Designing a minibinder against maize BAK6

An arginine on a loop, long and positively charged, stood beside a helix rich in leucine and valine. Together they marked our site on the disease resistance protein BAK6 from Zea mays. Every structure and binding outcome here was a computer prediction, with nothing measured at the bench.

The target sequence was: NTDGDILYKQRLAWEDPNNVLQSWDPTLANPCTWFHVTCNLNNSVIRVDLGKAGISGPLLPDLGALESLQYMELFGNSLNGSIPSTLGNLTDLISLDLWDNLLTGPIPTTLGSISTLRYLRLYENNLTGPIPPSFGNLTSLLELKLHRNSLSGSIPASLGNIKSLQFLKLNENMLTGTVPLEVLSLVVVGNLTELNIARNNLDGTVRSSGLRVTAVIQDMRIA

The starting binder, 64 residues in three helices, was: MTDKEFDEKASKAFDKSVPESERLEALMDAVEHVIELMKTAKTEEEAEAAKSHYKMKIEDKLKN

Here is the predicted structure of the unmutated complex.
Amino acid sequence: NTDGDILYKQRLAWEDPNNVLQSWDPTLANPCTWFHVTCNLNNSVIRVDLGKAGISGPLLPDLGALESLQYMELFGNSLNGSIPSTLGNLTDLISLDLWDNLLTGPIPTTLGSISTLRYLRLYENNLTGPIPPSFGNLTSLLELKLHRNSLSGSIPASLGNIKSLQFLKLNENMLTGTVPLEVLSLVVVGNLTELNIARNNLDGTVRSSGLRVTAVIQDMRIA
Amino acid sequence: MTDKEFDEKASKAFDKSVPESERLEALMDAVEHVIELMKTAKTEEEAEAAKSHYKMKIEDKLKN
């Protein structure tokens, strides 16, 4: 089974001191009885759930070949290296949770191709470079959480295209420029209920807008 | 805030001749007005009607 071969190759690249991958046995006909793996009725993998599993090592590009994958939940581990651009091939993906790892390098622009994506959580890593403007194509997205990284450049105005967006957390990065009016407008013209841009290098006045929206724009002026 | 005051804030926010920090301030004032109306609405229907009213005003500005 191709999905089992992909996942077993990934198991071999990881350190697993807690033996949470012990059941990932390549001699089985498919991976659908492996713990932390869920399949559909055609025995294709739709979920991998390894949150806080104590694993370390890289994400292999081969993961982008899990064609039916809907949920990649790998948060709270010691995953390192870069996010593979091949993950943009996961056209059924609903949730990508890689938060609280040791991931580095840029966020792949190819993730903007995953039109089914609802949850993109990459916070608490060492990611660098810009927020891809292609994320404006993620018109089903509910949550974009990129906080606590080393992201730079400006906030793309294209994020204002994501009318479905409810949570946008970009705090604790190195972002510059001003908040695009298109993005801030999502509070009124979209569904945005939380916008957090605190602790960046942004221009403008810092505000808290109360219960439904937290808009924090750092003012670089000296009091 | 009245509809007139909202229109003034929205116009200022999307007026490219105004300094960007002042445009952001004006948009924040307009956004906070909508949040307050939705918070104090007596029903979900009232909250949605209020949001829909101001959504049209902002969408018009975003088109141009």
């Amino acid at each position: 089974n191709t999905d089992g071969d992909i996942l077993y190759k990934q198991r071999l690249a990881w350190e697993d001191p807690n033996n949470v991958l012990q059941s990932w046995d390549p001699t089985l006909a498919n991976p659908c009885t492996w713990f932390h793996v869920t399949c559909n009725l055609n025995n294709s993998v739709i979920r991998v759930d390894l949150g806080k599993a104590g694993i370390s090592g890289p994400l292999l590009p081969d993961l982008g070949a899990l064609e039916s994958l809907q949920y990649m939940e790998l948060f709270g581990n010691s995953l390192n290296g870069s996010i593979p651009s091949t993950l943009g091939n996961l056209t059924d993906l609903i949730s990508l949770d890689l938060w609280d790892n040791l991931l580095t390098g840029p966020i792949p622009t190819t993730l903007g191709s995953i039109s089914t994506l609802r949850y993109l959580r990459l916070y608490e890593n060492n990611l660098t470079g810009p927020i891809p403007p292609s994320f404006g194509n993620l018109t089903s997205l509910l949550e974009l959480k990129l906080h606590r990284n080393s992201l730079s450049g400006s906030i793309p105005a294209s994020l204002g295209n994501i009318k479905s967006l409810q949570f946008l957390k970009l705090n604790e990065n190195m972002l510059t420029g001003t908040v695009p009016l298109e993005v801030l407008s999502l509070v009124v013209v979209g569904n945005l209920t939380e916008l957090n841009i605190a602790r960046n290098n942004l221009d403008g006045t810092v505000r808290s807008s109360g219960l439904r929206v937290t808009a924090v724009i750092q003012d670089m002026r000296i009091a | 805030m009245t509809d007139k005051e909202f229109d003034e804030k929205a116009s200022k926010a999307f007026d490219k001749s105004v300094p960007e920090s002042e445009r952001l301030e004006a948009l924040m004032d307009a956004v906070e007005h909508v949040i307050e109306l939705m918070k104090t609405a007596k029903t979900e229907e009232e909250a949605e009607a209020a949001k829909s009213h101001y959504k049209m005003k902002i969408e018009d500005k975003l088109k141009n």

The binder laid mostly nonpolar side chains over target L181, L184, V187, V188 and V189, while its E25, D29 and E32 formed salt bridges with that arginine, R207. From here on, positions up to 64 are the binder's and higher numbers are the target's.

Trial 1 made L24W+I58L+L62N. L24 had rested on L181, I58 on V188 and V189, and L62 on E182, S185 and V189. Following these changes, predicted binding was severely impaired, and the start remained the current lead. No reliable pose emerged, so we had no contacts to explain the loss.

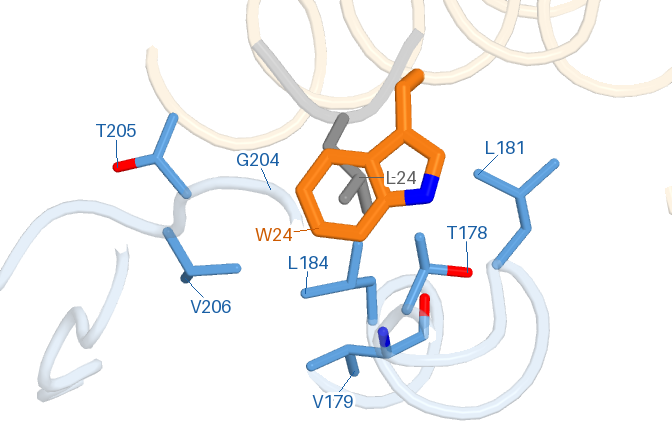
L24W near target T178, L181 and L184, with the old side chain gray, the new one orange and target residues blue. Throughout, dashed lines are the polar contacts of just the one model drawn; the discussion ignores those that don't recur across predictions.

Trial 2 made M28Q+D29I+V31F, where M28 had touched L184, D29 had paired with R207 and V31 had met V187. Computationally, this binder bound far less favorably than the current lead. It could not be placed with confidence; the lost charge or the bulky ring may have been responsible.

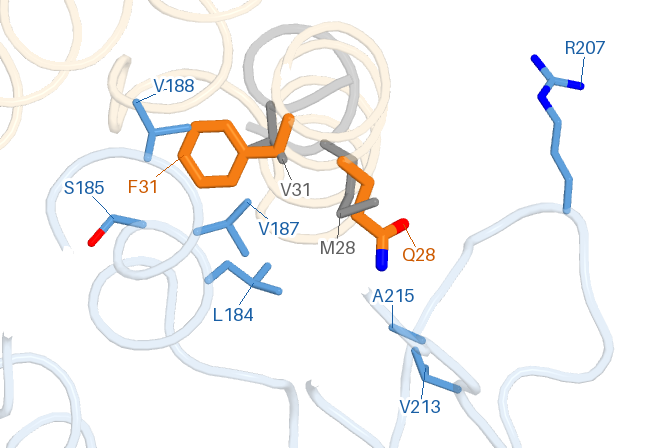
V31F and M28Q near target L184, V187, V188 and R207.

Trial 3, E44K, reversed a charge in helix 3 that had no steady target contact. Against the current lead, the prediction came out slightly better, and E44K was carried forward. The lysine found no steady partner either, leaving the gain unexplained.

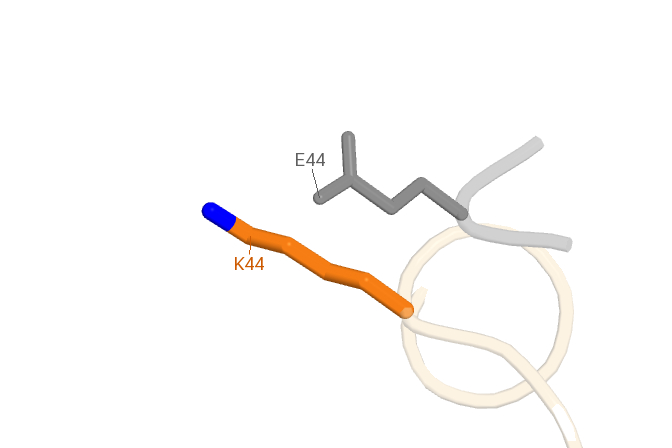
E44K, with no target residue close enough to draw.

Trial 4 made M28Q alone, replacing a methionine that now lay against L184, R207 and I217. Following M28Q, predicted binding was essentially unchanged, and methionine stayed. Glutamine hydrogen-bonded to the backbone of T205 and R207, perhaps an even trade of nonpolar packing for polar contacts.

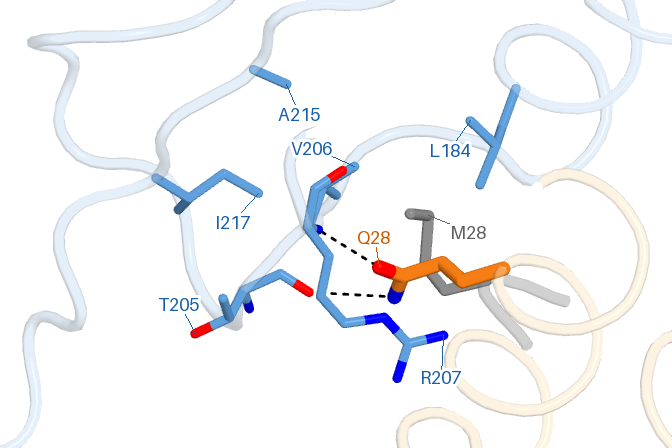
M28Q near target L184, T205, R207 and I217.

Trial 5, S21G, removed a helix 2 side chain with no lasting target contact. Computationally, the binder bound comparably to the current lead, which stood. Glycine only grazed M220 and I222, presumably too lightly to matter.

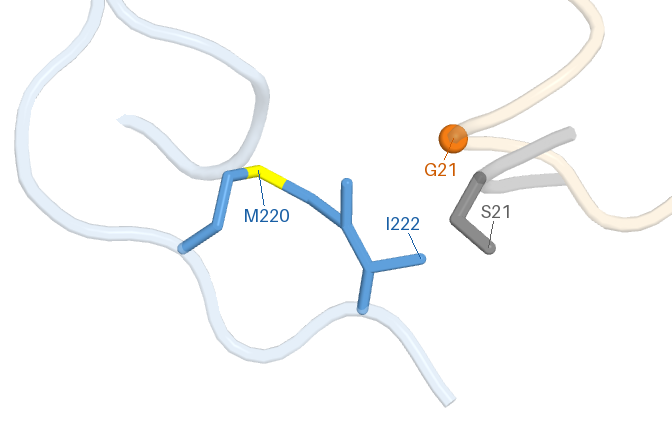
S21G near target M220 and I222.

Trial 6 made M28Q+A30G+M56K. Of these, only M28 had engaged the target, at L184, R207 and I217. Set beside the current lead, the prediction was about equal, and nothing was kept. Q28 and E32 bonded to R212 while E25 lost its bridge to R207, so gains and losses may have cancelled.

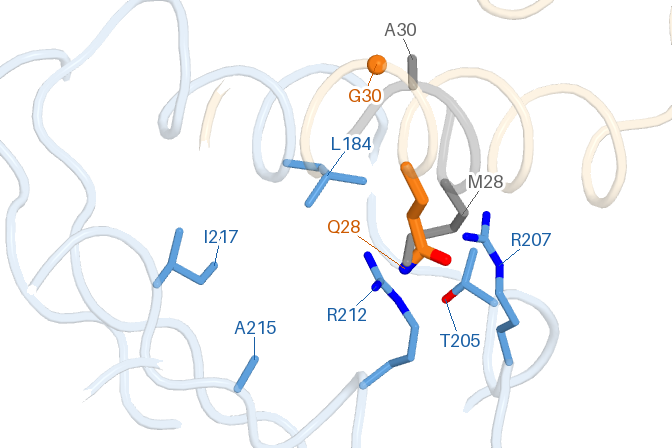
M28Q and A30G near target T205, R207 and R212.

Trial 7 made E20Q+A47N+E59M. E20 had hydrogen-bonded to T178, A47 had no steady partner, and E59 had leaned on V189. Following these changes, the complex showed weaker predicted binding, and they were dropped. N47 brushed R212 and M59 still met V189. Q20 touched T178 without the hydrogen bond, a possible cost since an amide is a weaker acceptor than a carboxylate.

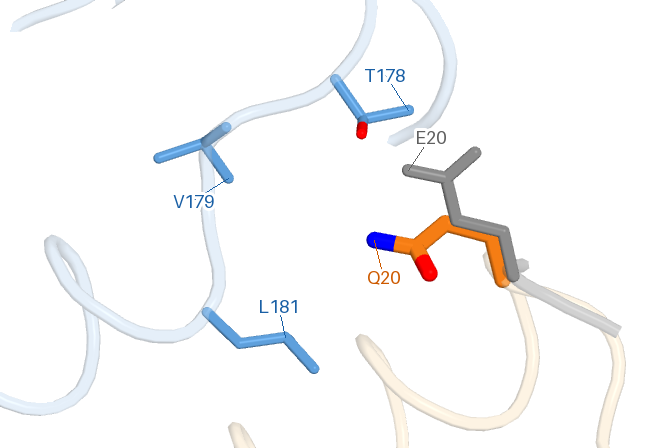
E20Q near target T178, V179 and L181.

Trial 8 made E20S+A41E+K51Q. E20 had held T178, A41 sat in a loop away from the contacts, and K51 had lain across V188 to bond with the G190 backbone. Computationally, this binder bound much less favorably than the current lead. S20 lost T178, E41 found no partner, and Q51 bonded to the V188 backbone instead. Shorter reach at 20 and 51 plausibly hurt, though neither change was isolated.

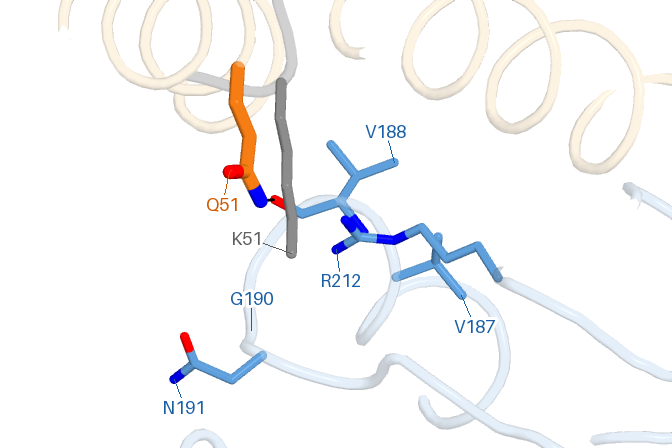
K51Q near target V188, G190 and N191.

Trial 9 made A10L+M28Q+I35V. A10, in helix 1, had no steady contact; M28 had touched L184, R207 and I217; I35 had touched V187 and V213. Against the current lead, the prediction was slightly better, and all three were carried forward. Q28 bonded to the R207 backbone, V35 met L211, V31 gained V188, and L10 stayed off the target. M28Q alone had been neutral, so the gain probably involved its companions.

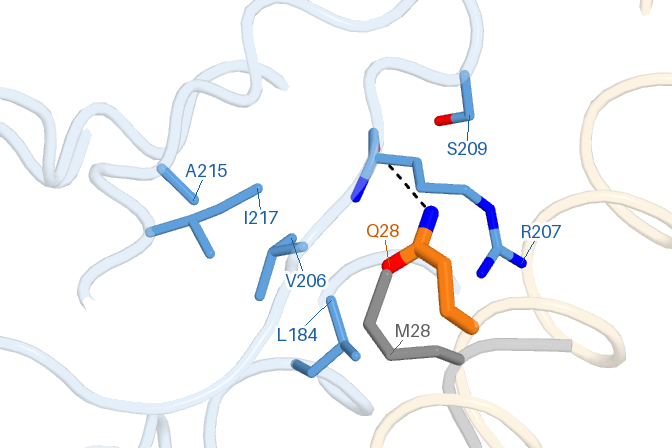
M28Q near target L184, V206 and R207.

Trial 10 made L27Y+I58H+L62W. L27 had covered L181 and L184, I58 had covered V188 and V189, and L62 had met E182 and V189. Following these changes, predicted binding fell sharply, and the current lead stood. No dependable pose was found; three rings may have been too bulky against the target helix.

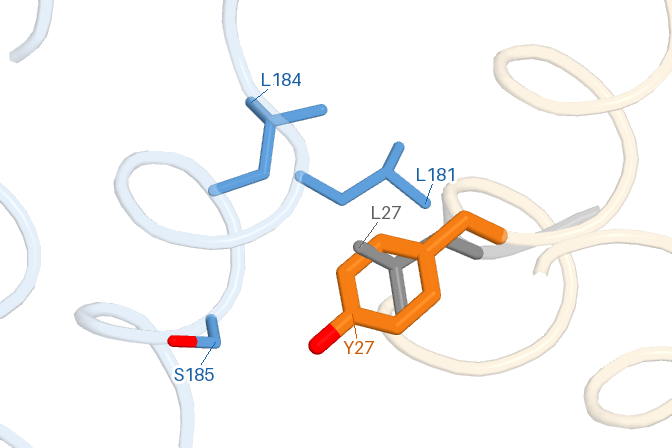
L27Y near target L181, L184 and S185.

Trial 11 made L27G+V31I+K51L. L27 had sat on L181 and L184, V31 on V187 and V188, and K51 had reached V188 and G190. Computationally, the binder bound far worse than the current lead. I31 met L184 and V188, but G27 and L51 scarcely reached the target. Losing both the leucine's packing and the lysine's hydrogen bond was a likely cause.

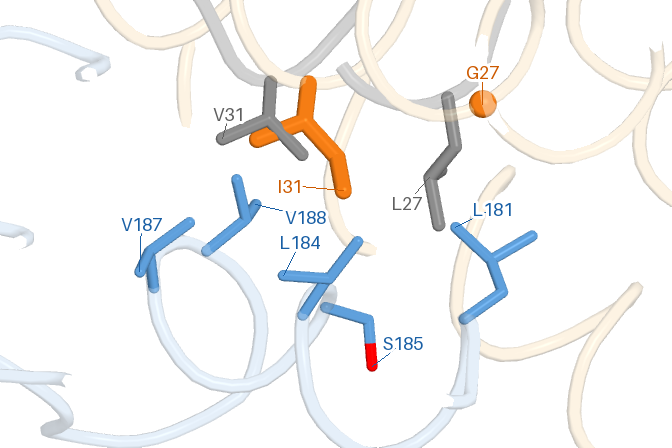
V31I and L27G near target L181, L184 and V188.

Trial 12 returned to S21G, with the serine still lacking a steady partner. Compared with the current lead, the prediction was level, and serine stayed. Glycine made no steady contact, and the loss of contacts elsewhere with the R207 backbone, S209 and L211 apparently cost little.

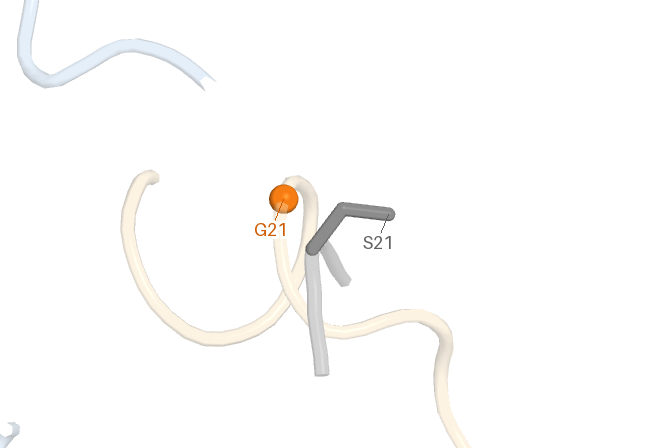
S21G, with no target residue near enough to show.

Trial 13 made E20T+Q28D+V31W. E20 had bonded to T178 and Q28 to the R207 backbone, while V31 had nestled against V187 and V188. Following these changes, modelled binding was greatly impaired, and none was kept. The pose was uncertain. As in trial 2, a large ring at 31 was a suspect, though never tested alone.

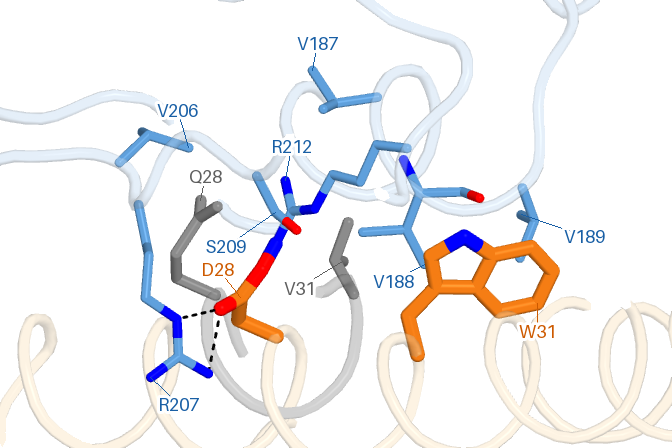
Q28D and V31W near target V187, V188 and R207.

Trial 14, L62K, replaced the helix 3 leucine lying on E182 and V189. Computationally, the binder bound less favorably than the current lead, so leucine stayed. The lysine ended up near target K163, probably exchanging useful packing for repulsion between positive charges.

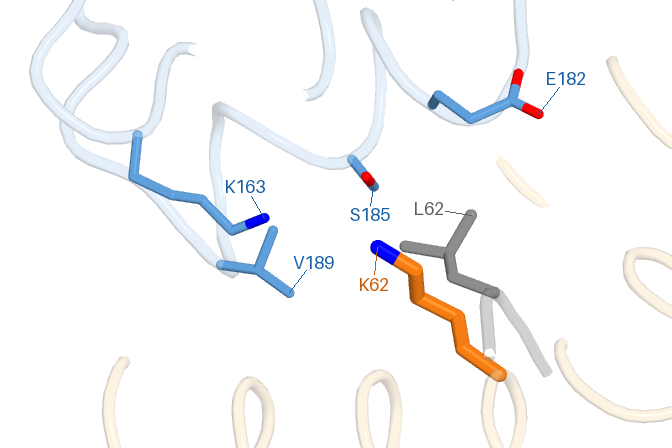
L62K near target K163, E182 and V189.

Trial 15, Q28L, removed the amide bonded to the R207 backbone. Against the current lead, the prediction was about equivalent, and glutamine stayed. Leucine settled against L184 and R207, again suggesting that packing and hydrogen bonding were interchangeable here.

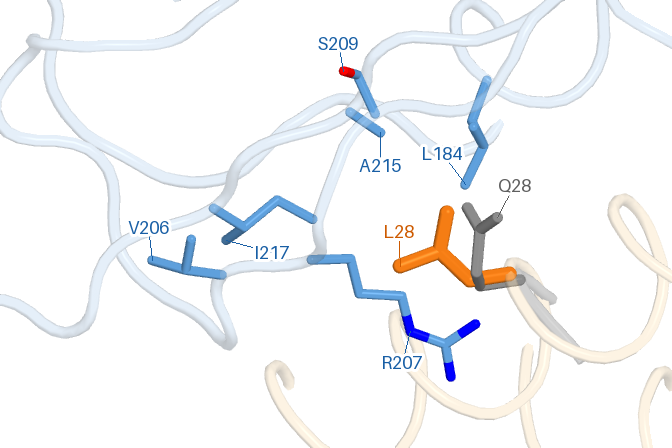
Q28L near target L184 and R207.

Trial 16, V34I, added one carbon to a helix 2 residue resting on V188. Following V34I, predicted binding dropped steeply, and valine stayed. Isoleucine still touched V188, but V31 lost that residue and F14 lost L181. The fit was perhaps so close that a little extra bulk shifted the binder.

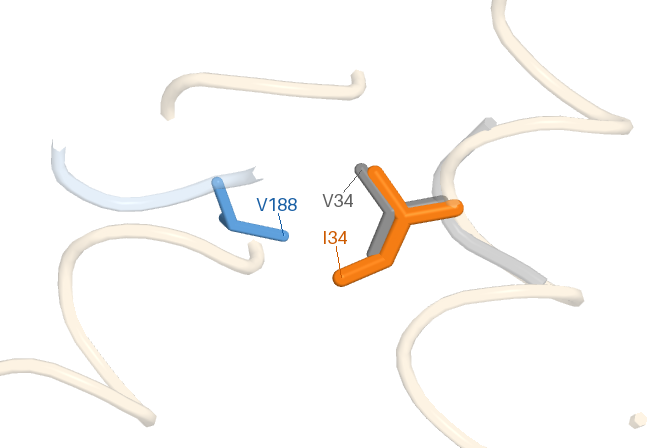
V34I beside target V188.

Trial 17 made V35K+K39N+E59Y. V35 had touched L211, K39 had no steady partner, and E59 had rested on V189. Computationally, this binder bound far less favorably than the current lead. K35 and N39 bonded to the backbone of V216 and M220 respectively, while Y59 only skimmed V189 and F14 lost L181. The new bonds may have come at the expense of the fit on the target helix.

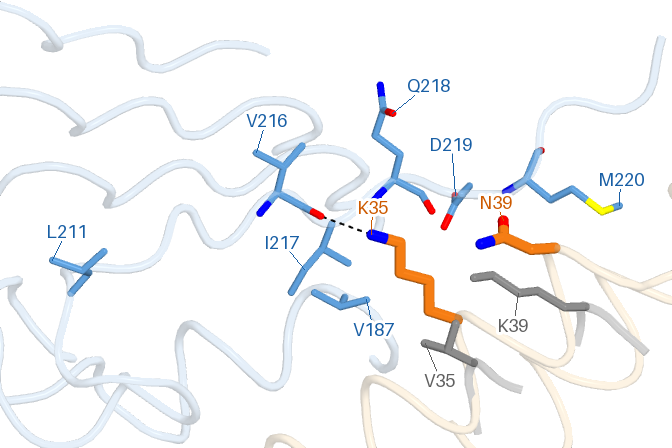
V35K and K39N near target L211, V216 and M220.

Trial 18, L24Y, replaced a helix 2 leucine that touched L181. Set against the current lead, the prediction was far worse, and leucine stayed. Tyrosine hydrogen-bonded to T178 and the V179 backbone and pressed on L181 and L184, yet E20, E32 and V35 each lost a packing contact. The larger ring may have unseated its neighbours, consistent with tryptophan's showing in trial 1.

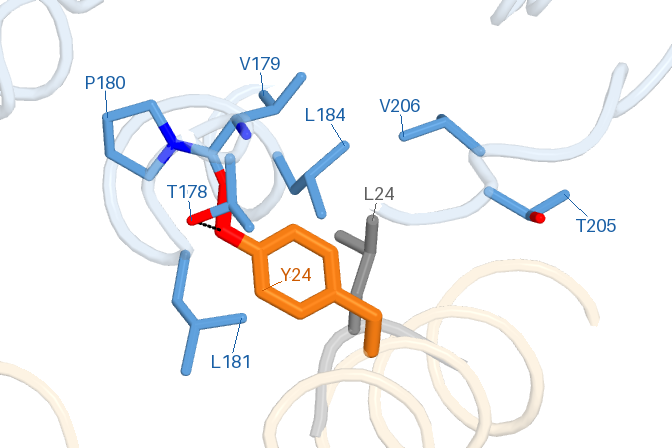
L24Y near target T178, V179, L181 and L184.

Trial 19 made S21G+A30G+D60E, at positions in helices 2 and 3 without steady target contacts. Following these changes, the complex showed improved predicted binding, and all three were kept. None of the new residues engaged the target, so contacts did not explain the gain. S21G alone had been neutral, which pointed to A30G, D60E or the combination.

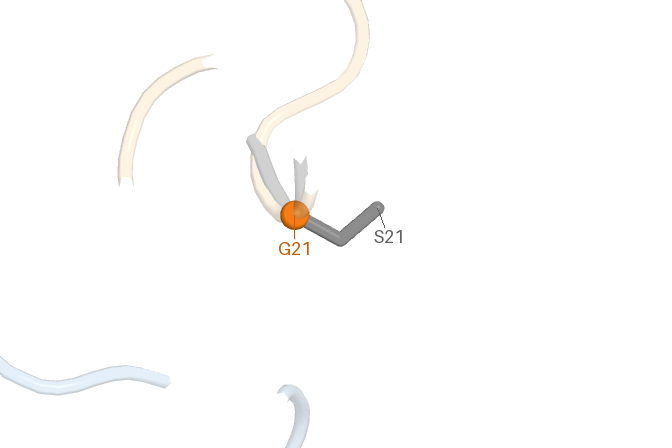
S21G, with no target residue within drawing distance.

That design, carrying A10L+S21G+M28Q+A30G+I35V+E44K+D60E, was the best overall. It was predicted to bind far better than the start, with moderate confidence in its modelled interface.

Its sequence was: MTDKEFDEKLSKAFDKSVPEGERLEALQDGVEHVVELMKTAKTKEEAEAAKSHYKMKIEEKLKN

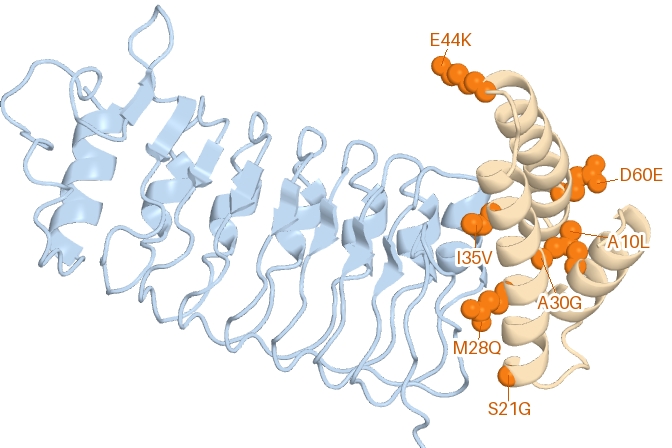
The whole final complex, with the target pale blue, the binder pale orange and side chains that differ from the start as orange spheres.

So what did this target want? The predictions favored a closely fitted nonpolar face on its helix: binder F14 and L27 on L181, with L27 also on L184; small valines at 31 and 34 on V188; and I58 and L62 on V189. Around that face they favored long polar side chains, with E20 reaching T178, K51 reaching the G190 backbone, and the acidic E25, D29 and E32 meeting R207. Many of those roles were inferred from structures or grouped changes. Position 28 accepted methionine, glutamine or leucine, and the gains came while the central packing was preserved.

The clearest things to avoid, from single changes, were tyrosine at 24, isoleucine at 34 and lysine at 62. Grouped changes also argued against rings at 27 or 31, glycine at 27, and giving up the hydrogen bonds of E20 and K51. Throughout, the predictions favored keeping the close fit on the target helix over simply adding contacts.